Side-chain changes in a minibinder against an ABC transporter domain

This site on an ABC transporter domain-containing protein posed a problem of mixed chemistry. Much of it was built from loops, where aromatic and aliphatic side chains lay among charged groups and exposed backbone. A binder had to cover the greasy parts while compensating any polar groups that it shielded from water.

Target sequence: MHKLETKNVSMSFEEGKIIDQISIHVEKGELVSLLGLSGSGKTTLFNCIAGIYHPQEGQVLLDGQEVTGQTGHLSYMLQKDLMLPHYTIEENVALPLLIRGEKKKTAIARVQPYFPDFGLEGTQKKYPHQLSGGMRQRAALLRTYMFSDNVALLDEPFSALDTITKGAIHKWYLDVMKQIQLTTVFITHDIDEAILLSDRIYLMTGKPGVIENEIKIAPPREERVDFNLTEEFLEYKRQIIEILRL

Starting binder sequence: DDARRRELSQELHGLIKRLESLPEAIENYMIFDLDDSLVAVIADRAGNVTLIMDADREEFVRQLREYLERF

Predicted structure:
């Protein structure tokens, strides 16, 4: 039984068909990426999985139960910096608990133990403008974890960061994921990012978007010290470039 | 029914595109699911935060449409 599965999901809008017959699966604790060019329908797929859109065809299953078009099962992180500028970092992180109706004092107390684990200690009373872009993304991920620890959908979570900052946040992300082992699907167009972070990669191409291929990254994520400097990494990169015709 | 939910998805897509077309008025937003509800949290450039939350998808879409008519 897969943790998350789509079966033949299709979605169209007035501008045309966006995704066609998408079937993916994700195992518990697995980190799977959707890799493809901008405009290939990855965000539309996420909205269908999250229940924000009801797909025109197909099914979404969570733990073997059909949840097509239903909300309440997933954590979802959009591409943008989603921090509320007038709230402190701890208030932003606690937002899921506040929306659920927890008293503010209780909600803020509940999020505190995670701040050291996410490398955010000392930031609790700061505002988003006082944090670097990388630190804001760490806070956004912690907030996402507070929504649900079931499945996380991350929509290009690091795309706004420069190359040097990306390197640091990738190492941080691998360390955090060792700790929490969150079942994750993430969207990226960065080939290096997909190879470095993922257990499996779905290659999504075309208009309408389809799944072109699936690639398993052999080294376990915890064994990827300096993986981006290895011949094995380069071979995956060549393979992906060839499939995507870049 | 499923046909109506699909129609509401079409309208929601258009409203999301409308939100994204207003960077001078809208600073940031989130739309997501929480339990049985759709939720929108919208921060405008004036410093206001608007929360729209409803388990009824039709009512959620109506409230978001009404919010956007201000612009």
């Amino acid at each position: 039984m897969h943790k998350l599965e789509t079966k033949n999901v299709s979605m169209s809008f007035e501008e045309g068909k966006i995704i066609d017959q998408i079937s993916i699966h994700v195992e518990k604790g697995e980190l799977v990426s959707l890799l493809g060019l901008s405009g290939s329908g990855k965000t539309t797929l996420f909205n269908c999985i999250a229940g924000i859109y009801h797909p025109q065809e197909g099914q979404v299953l969570l733990d073997g139960q059909e949840v097509t078009g239903q909300t309440g099962h997933l954590s979802y992180m959009l591409q943008k910096d989603l921090m509320l500028p007038h709230y402190t970092i701890e208030e932003n992180v606690a937002l899921p608990l506040l929306i659920r109706g927890e008293k503010k004092k209780t909600a803020i107390a509940r999020v505190q133990p995670y701040f050291p684990d996410f490398g955010l200690e000392g930031t609790q009373k700061k505002y988003p403008h006082q944090l670097s872009g990388g630190m804001r993304q760490r806070a956004a991920l912690l907030r996402t974890y507070m929504f649900s620890d079931n499945v996380a959908l991350l929509d290009e979570p690091f795309s706004a960061l420069d190359t040097i900052t990306k390197g640091a946040i990738h190492k941080w992300y691998l360390d955090v994921m060792k700790q929490i082992q969150l079942t994750t699907v993430f969207i990226t167009h960065d080939i290096d990012e997909a190879i470095l972070l993922s257990d499996r990669i779905y290659l999504m191409t075309g208009k309408p978007g389809v799944i072109e291929n699936e690639i398993k990254i052999a080294p376990p994520r915890e064994e990827r010290v300096d993986f981006n400097l290895t011949e094995e990494f380069l071979e995956y990169k060549r393979q992906i470039i060839e499939i995507l015709r870049l | 029914d499923d046909a109506r939910r699909r129609e509401l998805s079409q309208e929601l897509h258009g409203l999301i595109k409308r939100l994204e077309s207003l960077p001078e008025a809208i600073e940031n937003y989130m739309i997501f699911d929480l339990d049985d509800s759709l939720v929108a949290v919208i921060a405008d450039r004036a410093g206001n935060v608007t929360l729209i939350m409803d388990a009824d998808r039709e009512e959620f879409v109506r409230q978001l449409r009404e919010y956007l008519e201000r612009f």

The 71-residue binder presented two helices and three strands to the target. All structures and binding changes described here were computed predictions rather than measurements. Each candidate was made from the best design so far and compared with it, and changes were carried forward only where stated.

1. The first candidate changed binder valine 41 to isoleucine, on the second strand, where the valine had rested against target Leu84. This was predicted to be harmful. The complex could not be modelled reliably, so the cause was uncertain, though there may have been little room for an extra carbon.

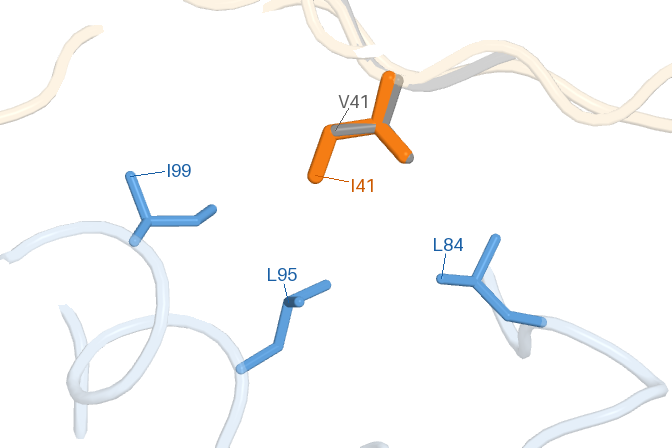
Valine 41 to isoleucine, with the old side chain in gray, the new one in orange, and target Leu84, Leu95 and Ile99 in blue. In every panel, a dashed line is a polar contact in that particular model; the text follows the consensus of the predictions, so the two can differ.

2. Two changes came together in the binder's first helix: arginine 6 to leucine and serine 9 to arginine. Arg6 had touched target His54 and Gln56 and hydrogen-bonded to the backbone of Pro55 and Gln56. Ser9 had lain against target Tyr53 and bonded to the His54 backbone. The result was a large predicted loss, with no dependable placement of the binder. A long arginine may not have fitted the serine's space, but the two effects could not be separated.

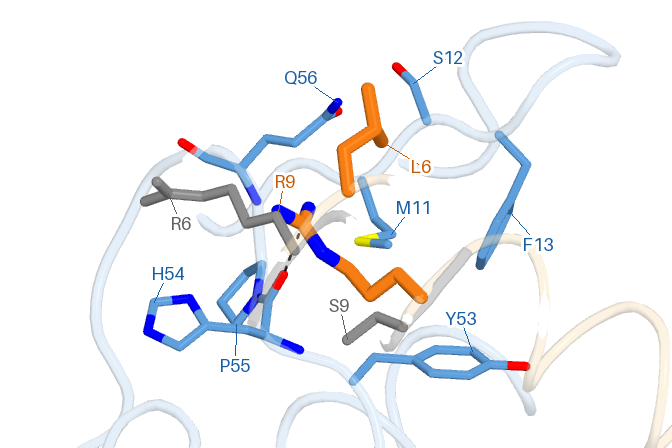
Arginine 6 to leucine and serine 9 to arginine, near target Phe13, Tyr53, His54, Pro55 and Gln56.

3. On the binder's first strand, leucine 34 to phenylalanine enlarged a side chain that had met target Ile99, Arg100 and Phe147. The change was predicted to be harmless, and leucine stayed. The ring kept those partners and added target Pro96, and binder Asp33 reached target Ala50, but binder Phe32 lost target Ile99. Packing seemed to have been redistributed without net benefit.

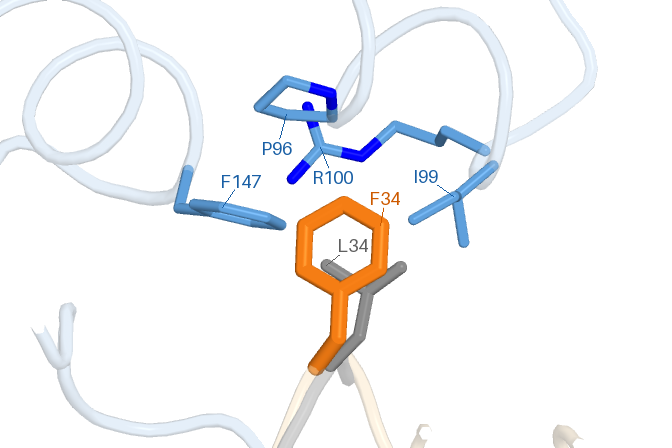
Leucine 34 to phenylalanine, among target Pro96, Ile99, Arg100 and Phe147.

4. Lysine 17 to arginine altered a residue of the binder's first helix that had formed a salt bridge with target Glu15. Predicted binding was essentially unchanged. Arginine made the same bridge, which suggested that either positive group served about equally well.

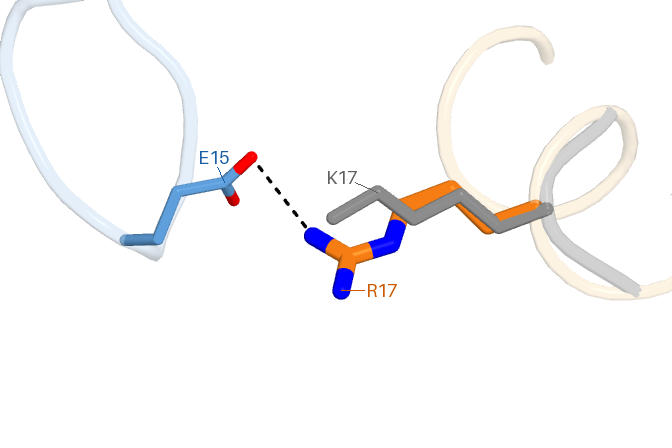
Lysine 17 to arginine, beside target Glu15.

5. This candidate combined serine 9 to methionine with aspartate 33 to tyrosine. Binder Ser9 had contacted target Tyr53 and the His54 backbone, while Asp33, on the binder's first strand, had touched target Thr71 and hydrogen-bonded to the backbone of Gly72 and His73. A predicted loss followed, and the structure was too uncertain to read. Both changes put bulk where short polar groups had met target backbone, so either could have been responsible.

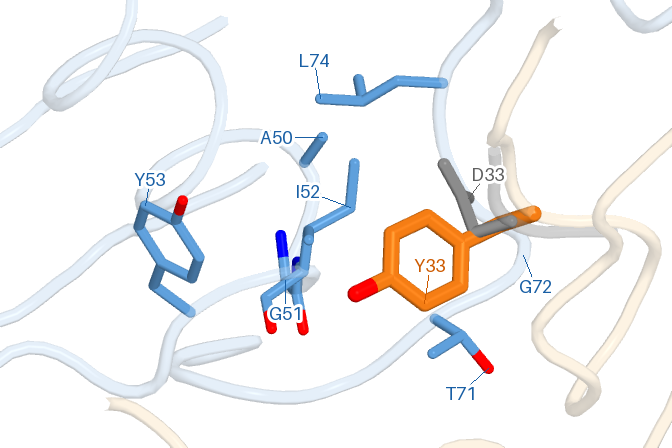
Aspartate 33 to tyrosine, with target residues including Ile52, Thr71, Gly72 and Leu74.

6. Aspartate 2 to leucine and aspartate 35 to leucine removed two negative charges from the binder. Asp2, in the first helix, had touched target His54. Asp35, in a loop, had made a salt bridge with target Arg100 and a backbone hydrogen bond with Gly72. The pair was predicted to be harmless but brought no gain. The His54 contact and backbone bond survived while the salt bridge went, hinting that this charge pair was dispensable.

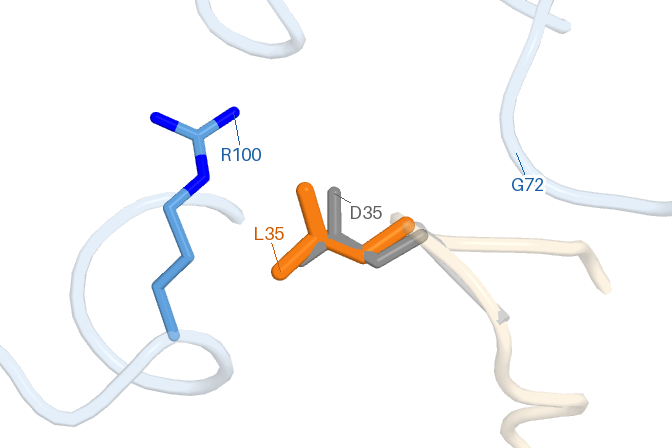
Aspartate 35 to leucine, near target Gly72 and Arg100.

7. Aspartate 2 to lysine reversed the charge of the binder residue lying against target His54. It was predicted to be helpful, and this became the best design so far. Lysine still touched His54, and binder Asp33 lost its bond to the backbone of target His73, so the contacts did not explain the gain.

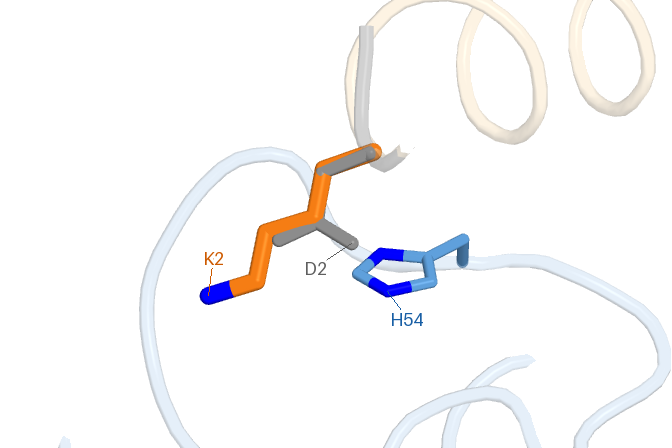
Aspartate 2 to lysine, beside target His54.

8. Phenylalanine 32 to isoleucine removed a ring from the binder's first strand that had packed against target Ile99 and Phe147. The outcome was a predicted loss. Isoleucine held only Phe147, although binder Ile16 gained a contact with target Tyr53. The shorter, branched side chain probably covered this hydrophobic patch less fully.

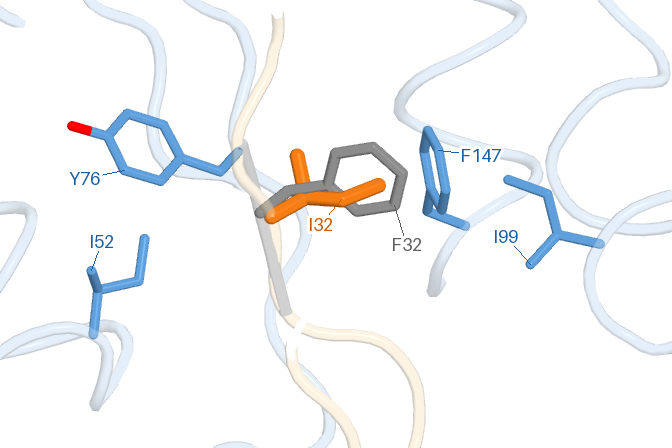
Phenylalanine 32 to isoleucine, with target Ile52, Tyr76, Ile99 and Phe147.

9. In the binder's first helix, histidine 13 to tyrosine replaced a ring that had nestled against target Phe13 and Tyr53 and hydrogen-bonded to Glu15 and Tyr53. The swap was predicted to be harmful. Tyrosine touched all three and kept the Glu15 bond, but the Tyr53 bond disappeared, as did the bond from the backbone of binder Asp36 to target Thr71. Histidine's compact ring, with its two nitrogens, was probably better shaped to serve both polar partners.

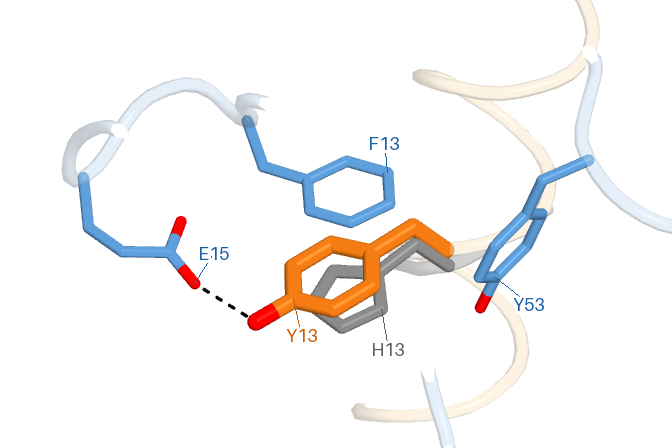
Histidine 13 to tyrosine, among target Phe13, Glu15 and Tyr53.

10. Arginine 5 to glutamate, in the binder's first helix, was paired with aspartate 36 to glycine, in the loop after its first strand. Arg5 had touched target His54, and the Asp36 backbone had bonded to target Thr71. Together they gave a predicted gain, and both were carried forward. The new residues kept those contacts. Binder Ile16 now reached target Leu78, and binder Tyr29 gained packing and a backbone hydrogen bond with target Lys80, while binder Asp35 lost its bond to target Gly72. A more flexible loop may have let the strand settle, but neither change was tested alone.

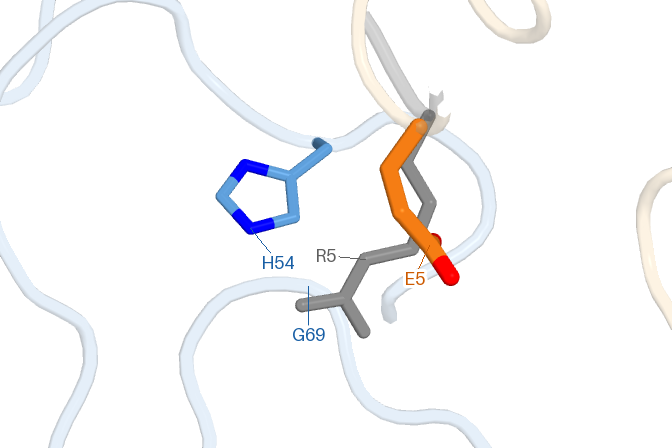
Arginine 5 to glutamate, with target His54 and Gly69.

11. Histidine 13 to tryptophan came with isoleucine 31 to leucine. Binder His13 had engaged target Phe13, Glu15 and Tyr53, and Ile31, on the binder's first strand, had made a backbone-to-backbone hydrogen bond with target Leu78. The combination was predicted to be very harmful. Tryptophan touched histidine's partners without hydrogen-bonding to them, and Leu31 met target Ile52 but lost the Leu78 bond. Binder Asn28 and Met30 gained target Leu82, while Asn28 left target Asp81 and binder Ile16 left Leu78. Lost hydrogen bonds at either changed position could have contributed.

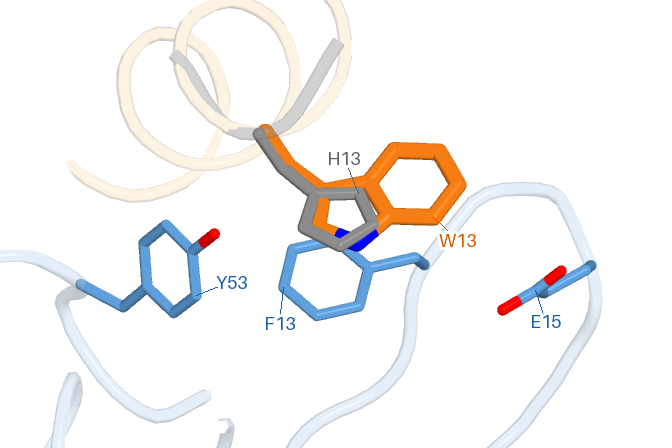
Histidine 13 to tryptophan, among target Phe13, Glu15 and Tyr53.

12. Methionine 53 to arginine put a charge on the binder's third strand, where methionine had leaned on target Ile99. This produced a predicted loss. Arginine still touched Ile99 and even bonded to its backbone, but binder Ile16 lost target Leu78, and binder Asn28 and Tyr29 lost their bonds to the backbone of target Asp81 and Lys80, respectively. Accommodating a charge at this greasy spot may have shifted the binder.

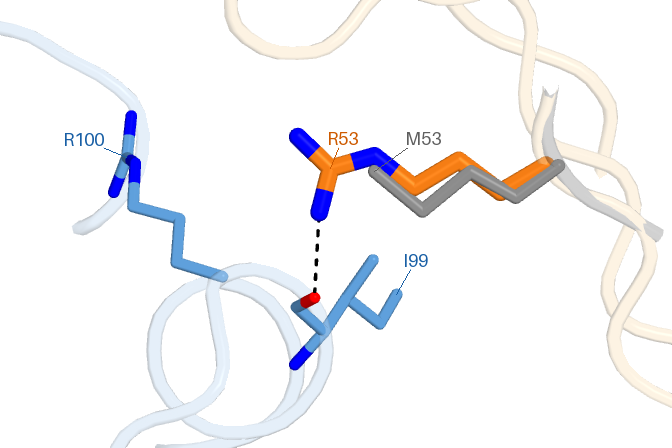
Methionine 53 to arginine, beside target Ile99 and Arg100.

13. Isoleucine 31 to glutamine changed the binder residue whose backbone had paired with target Leu78. The predicted loss was large. Glutamine only grazed target Asn47, Tyr76 and Leu78, and the backbone bond was gone. Binder Arg6, Ile16 and Asn28 also lost interactions with target His54, Leu78 and Asp81, respectively. Isoleucine, being hydrophobic and beta-branched, had probably held the strand in position for its backbone to pair.

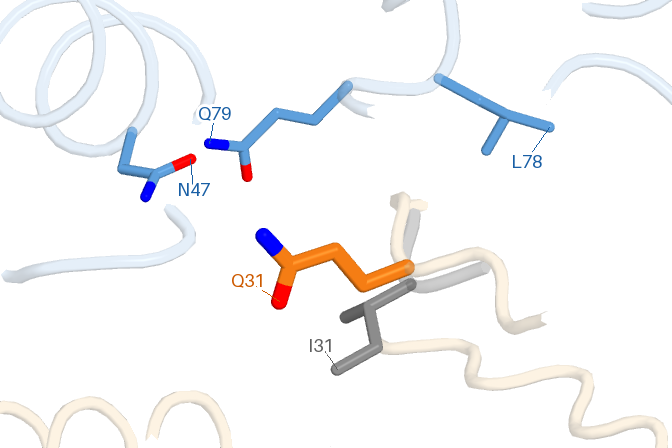
Isoleucine 31 to glutamine, near target Asn47, Leu78 and Gln79.

14. Serine 9 to leucine was combined with tyrosine 29 to aspartate. Binder Ser9 had met target Tyr53 and the His54 backbone, and Tyr29, on the binder's first strand, had packed and backbone-paired with target Lys80. The two were predicted to be very harmful, and no trustworthy arrangement emerged. Every candidate that enlarged Ser9 had fared worse, consistent with a tight polar site, although each also carried a second change.

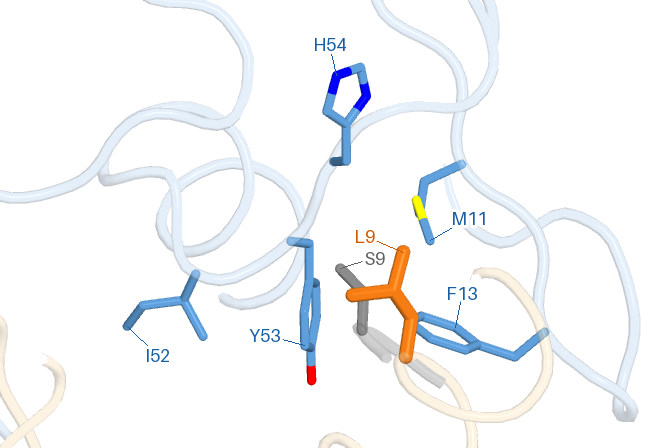
Serine 9 to leucine, with target Met11, Phe13, Ile52, Tyr53 and His54.

15. Valine 41 to glutamate placed an acid where the binder's second strand had touched target Leu84. It was predicted to be harmful. Glutamate kept that contact, but binder Met30 came away from target Met77 and Leu95. Since isoleucine had also been unfavorable here, size may have been the shared problem, with charge an added burden among hydrophobic neighbors.

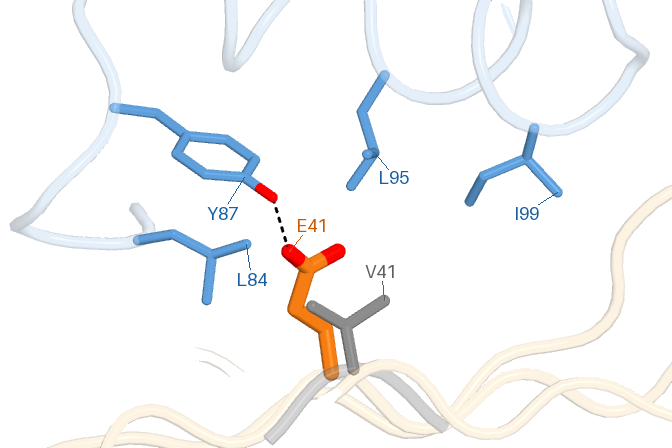
Valine 41 to glutamate, near target Leu84, Tyr87, Leu95 and Ile99.

16. Arginine 6 to valine shortened a side chain of the binder's first helix that had touched target His54 and Gln56 and bonded to the Pro55 backbone. A predicted gain made this the best design so far. Valine kept both packing partners without the hydrogen bond, and binder Lys2 now bonded to the backbone of target Gln56. A compact side chain may have provided the packing at less cost in flexibility while leaving room for the lysine.

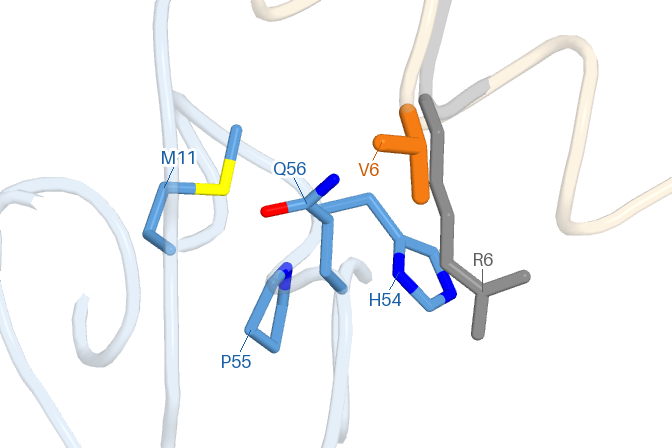
Arginine 6 to valine, with target Met11, His54, Pro55 and Gln56.

17. Histidine 13 to glycine removed the binder side chain that had linked target Phe13, Glu15 and Tyr53. The result was a large predicted loss. Glycine scarcely reached the two rings, and binder Leu34 and Leu51 lost target Pro96 and Ile99, respectively. A salt bridge from binder Lys17 to target Glu15 did not compensate. Glycine probably left a gap and may also have loosened the helix.

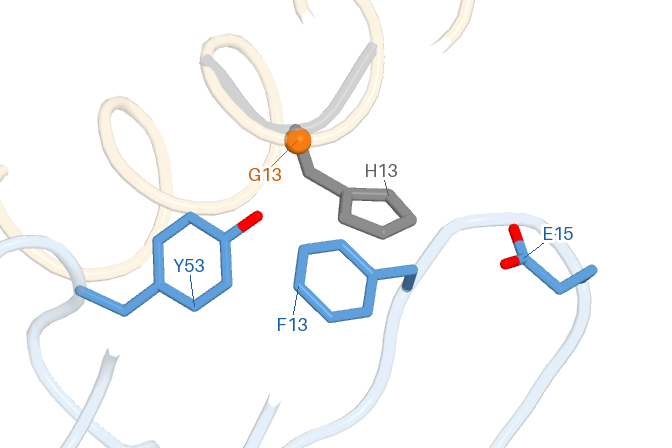
Histidine 13 to glycine, among target Phe13, Glu15 and Tyr53.

The best design overall was candidate 16, which carried aspartate 2 to lysine, arginine 5 to glutamate, arginine 6 to valine and aspartate 36 to glycine. It showed a large predicted gain over the start, and its interface was modelled with confidence.

Final binder sequence: DKAREVELSQELHGLIKRLESLPEAIENYMIFDLDGSLVAVIADRAGNVTLIMDADREEFVRQLREYLERF

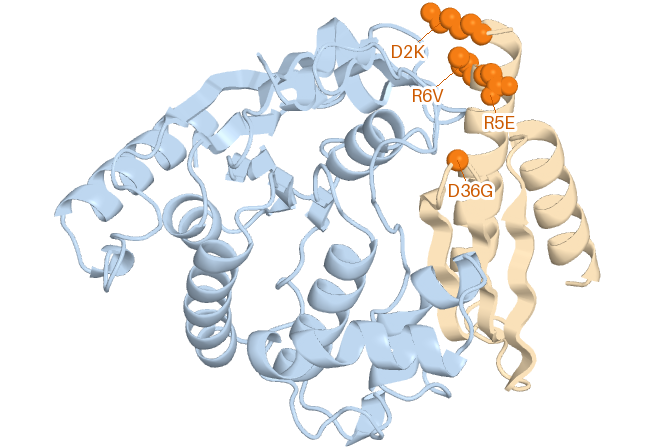
The final complex, with the target in pale blue, the binder in pale orange, and side chains that differ from the start as orange spheres.

Along the binder's first helix, the predictions favored histidine at 13, where it combined packing against target Phe13 and Tyr53 with hydrogen bonds to Glu15 and Tyr53. Larger rings and glycine were both disfavored. A small serine at 9, bonded to the backbone of target His54, also looked worth keeping, though that evidence came only from paired changes. Near target His54 and Gln56, the preference was for lysine at 2 and a compact valine at 6. Glutamate at 5 and the loop glycine at 36 were supported only as a pair.

On the binder's strands, the predictions favored closely fitting hydrophobic residues: Ile31 to support backbone pairing with target Leu78, Phe32 and Met53 against target Ile99, and a small Val41 against target Leu84. Binder position 34 accepted leucine or phenylalanine, 17 accepted lysine or arginine, and the salt bridge at 35 appeared optional. The changes to avoid, by these predictions, were polar or charged side chains at 31, 41 or 53, extra bulk at 41, and loss of the ring at 32.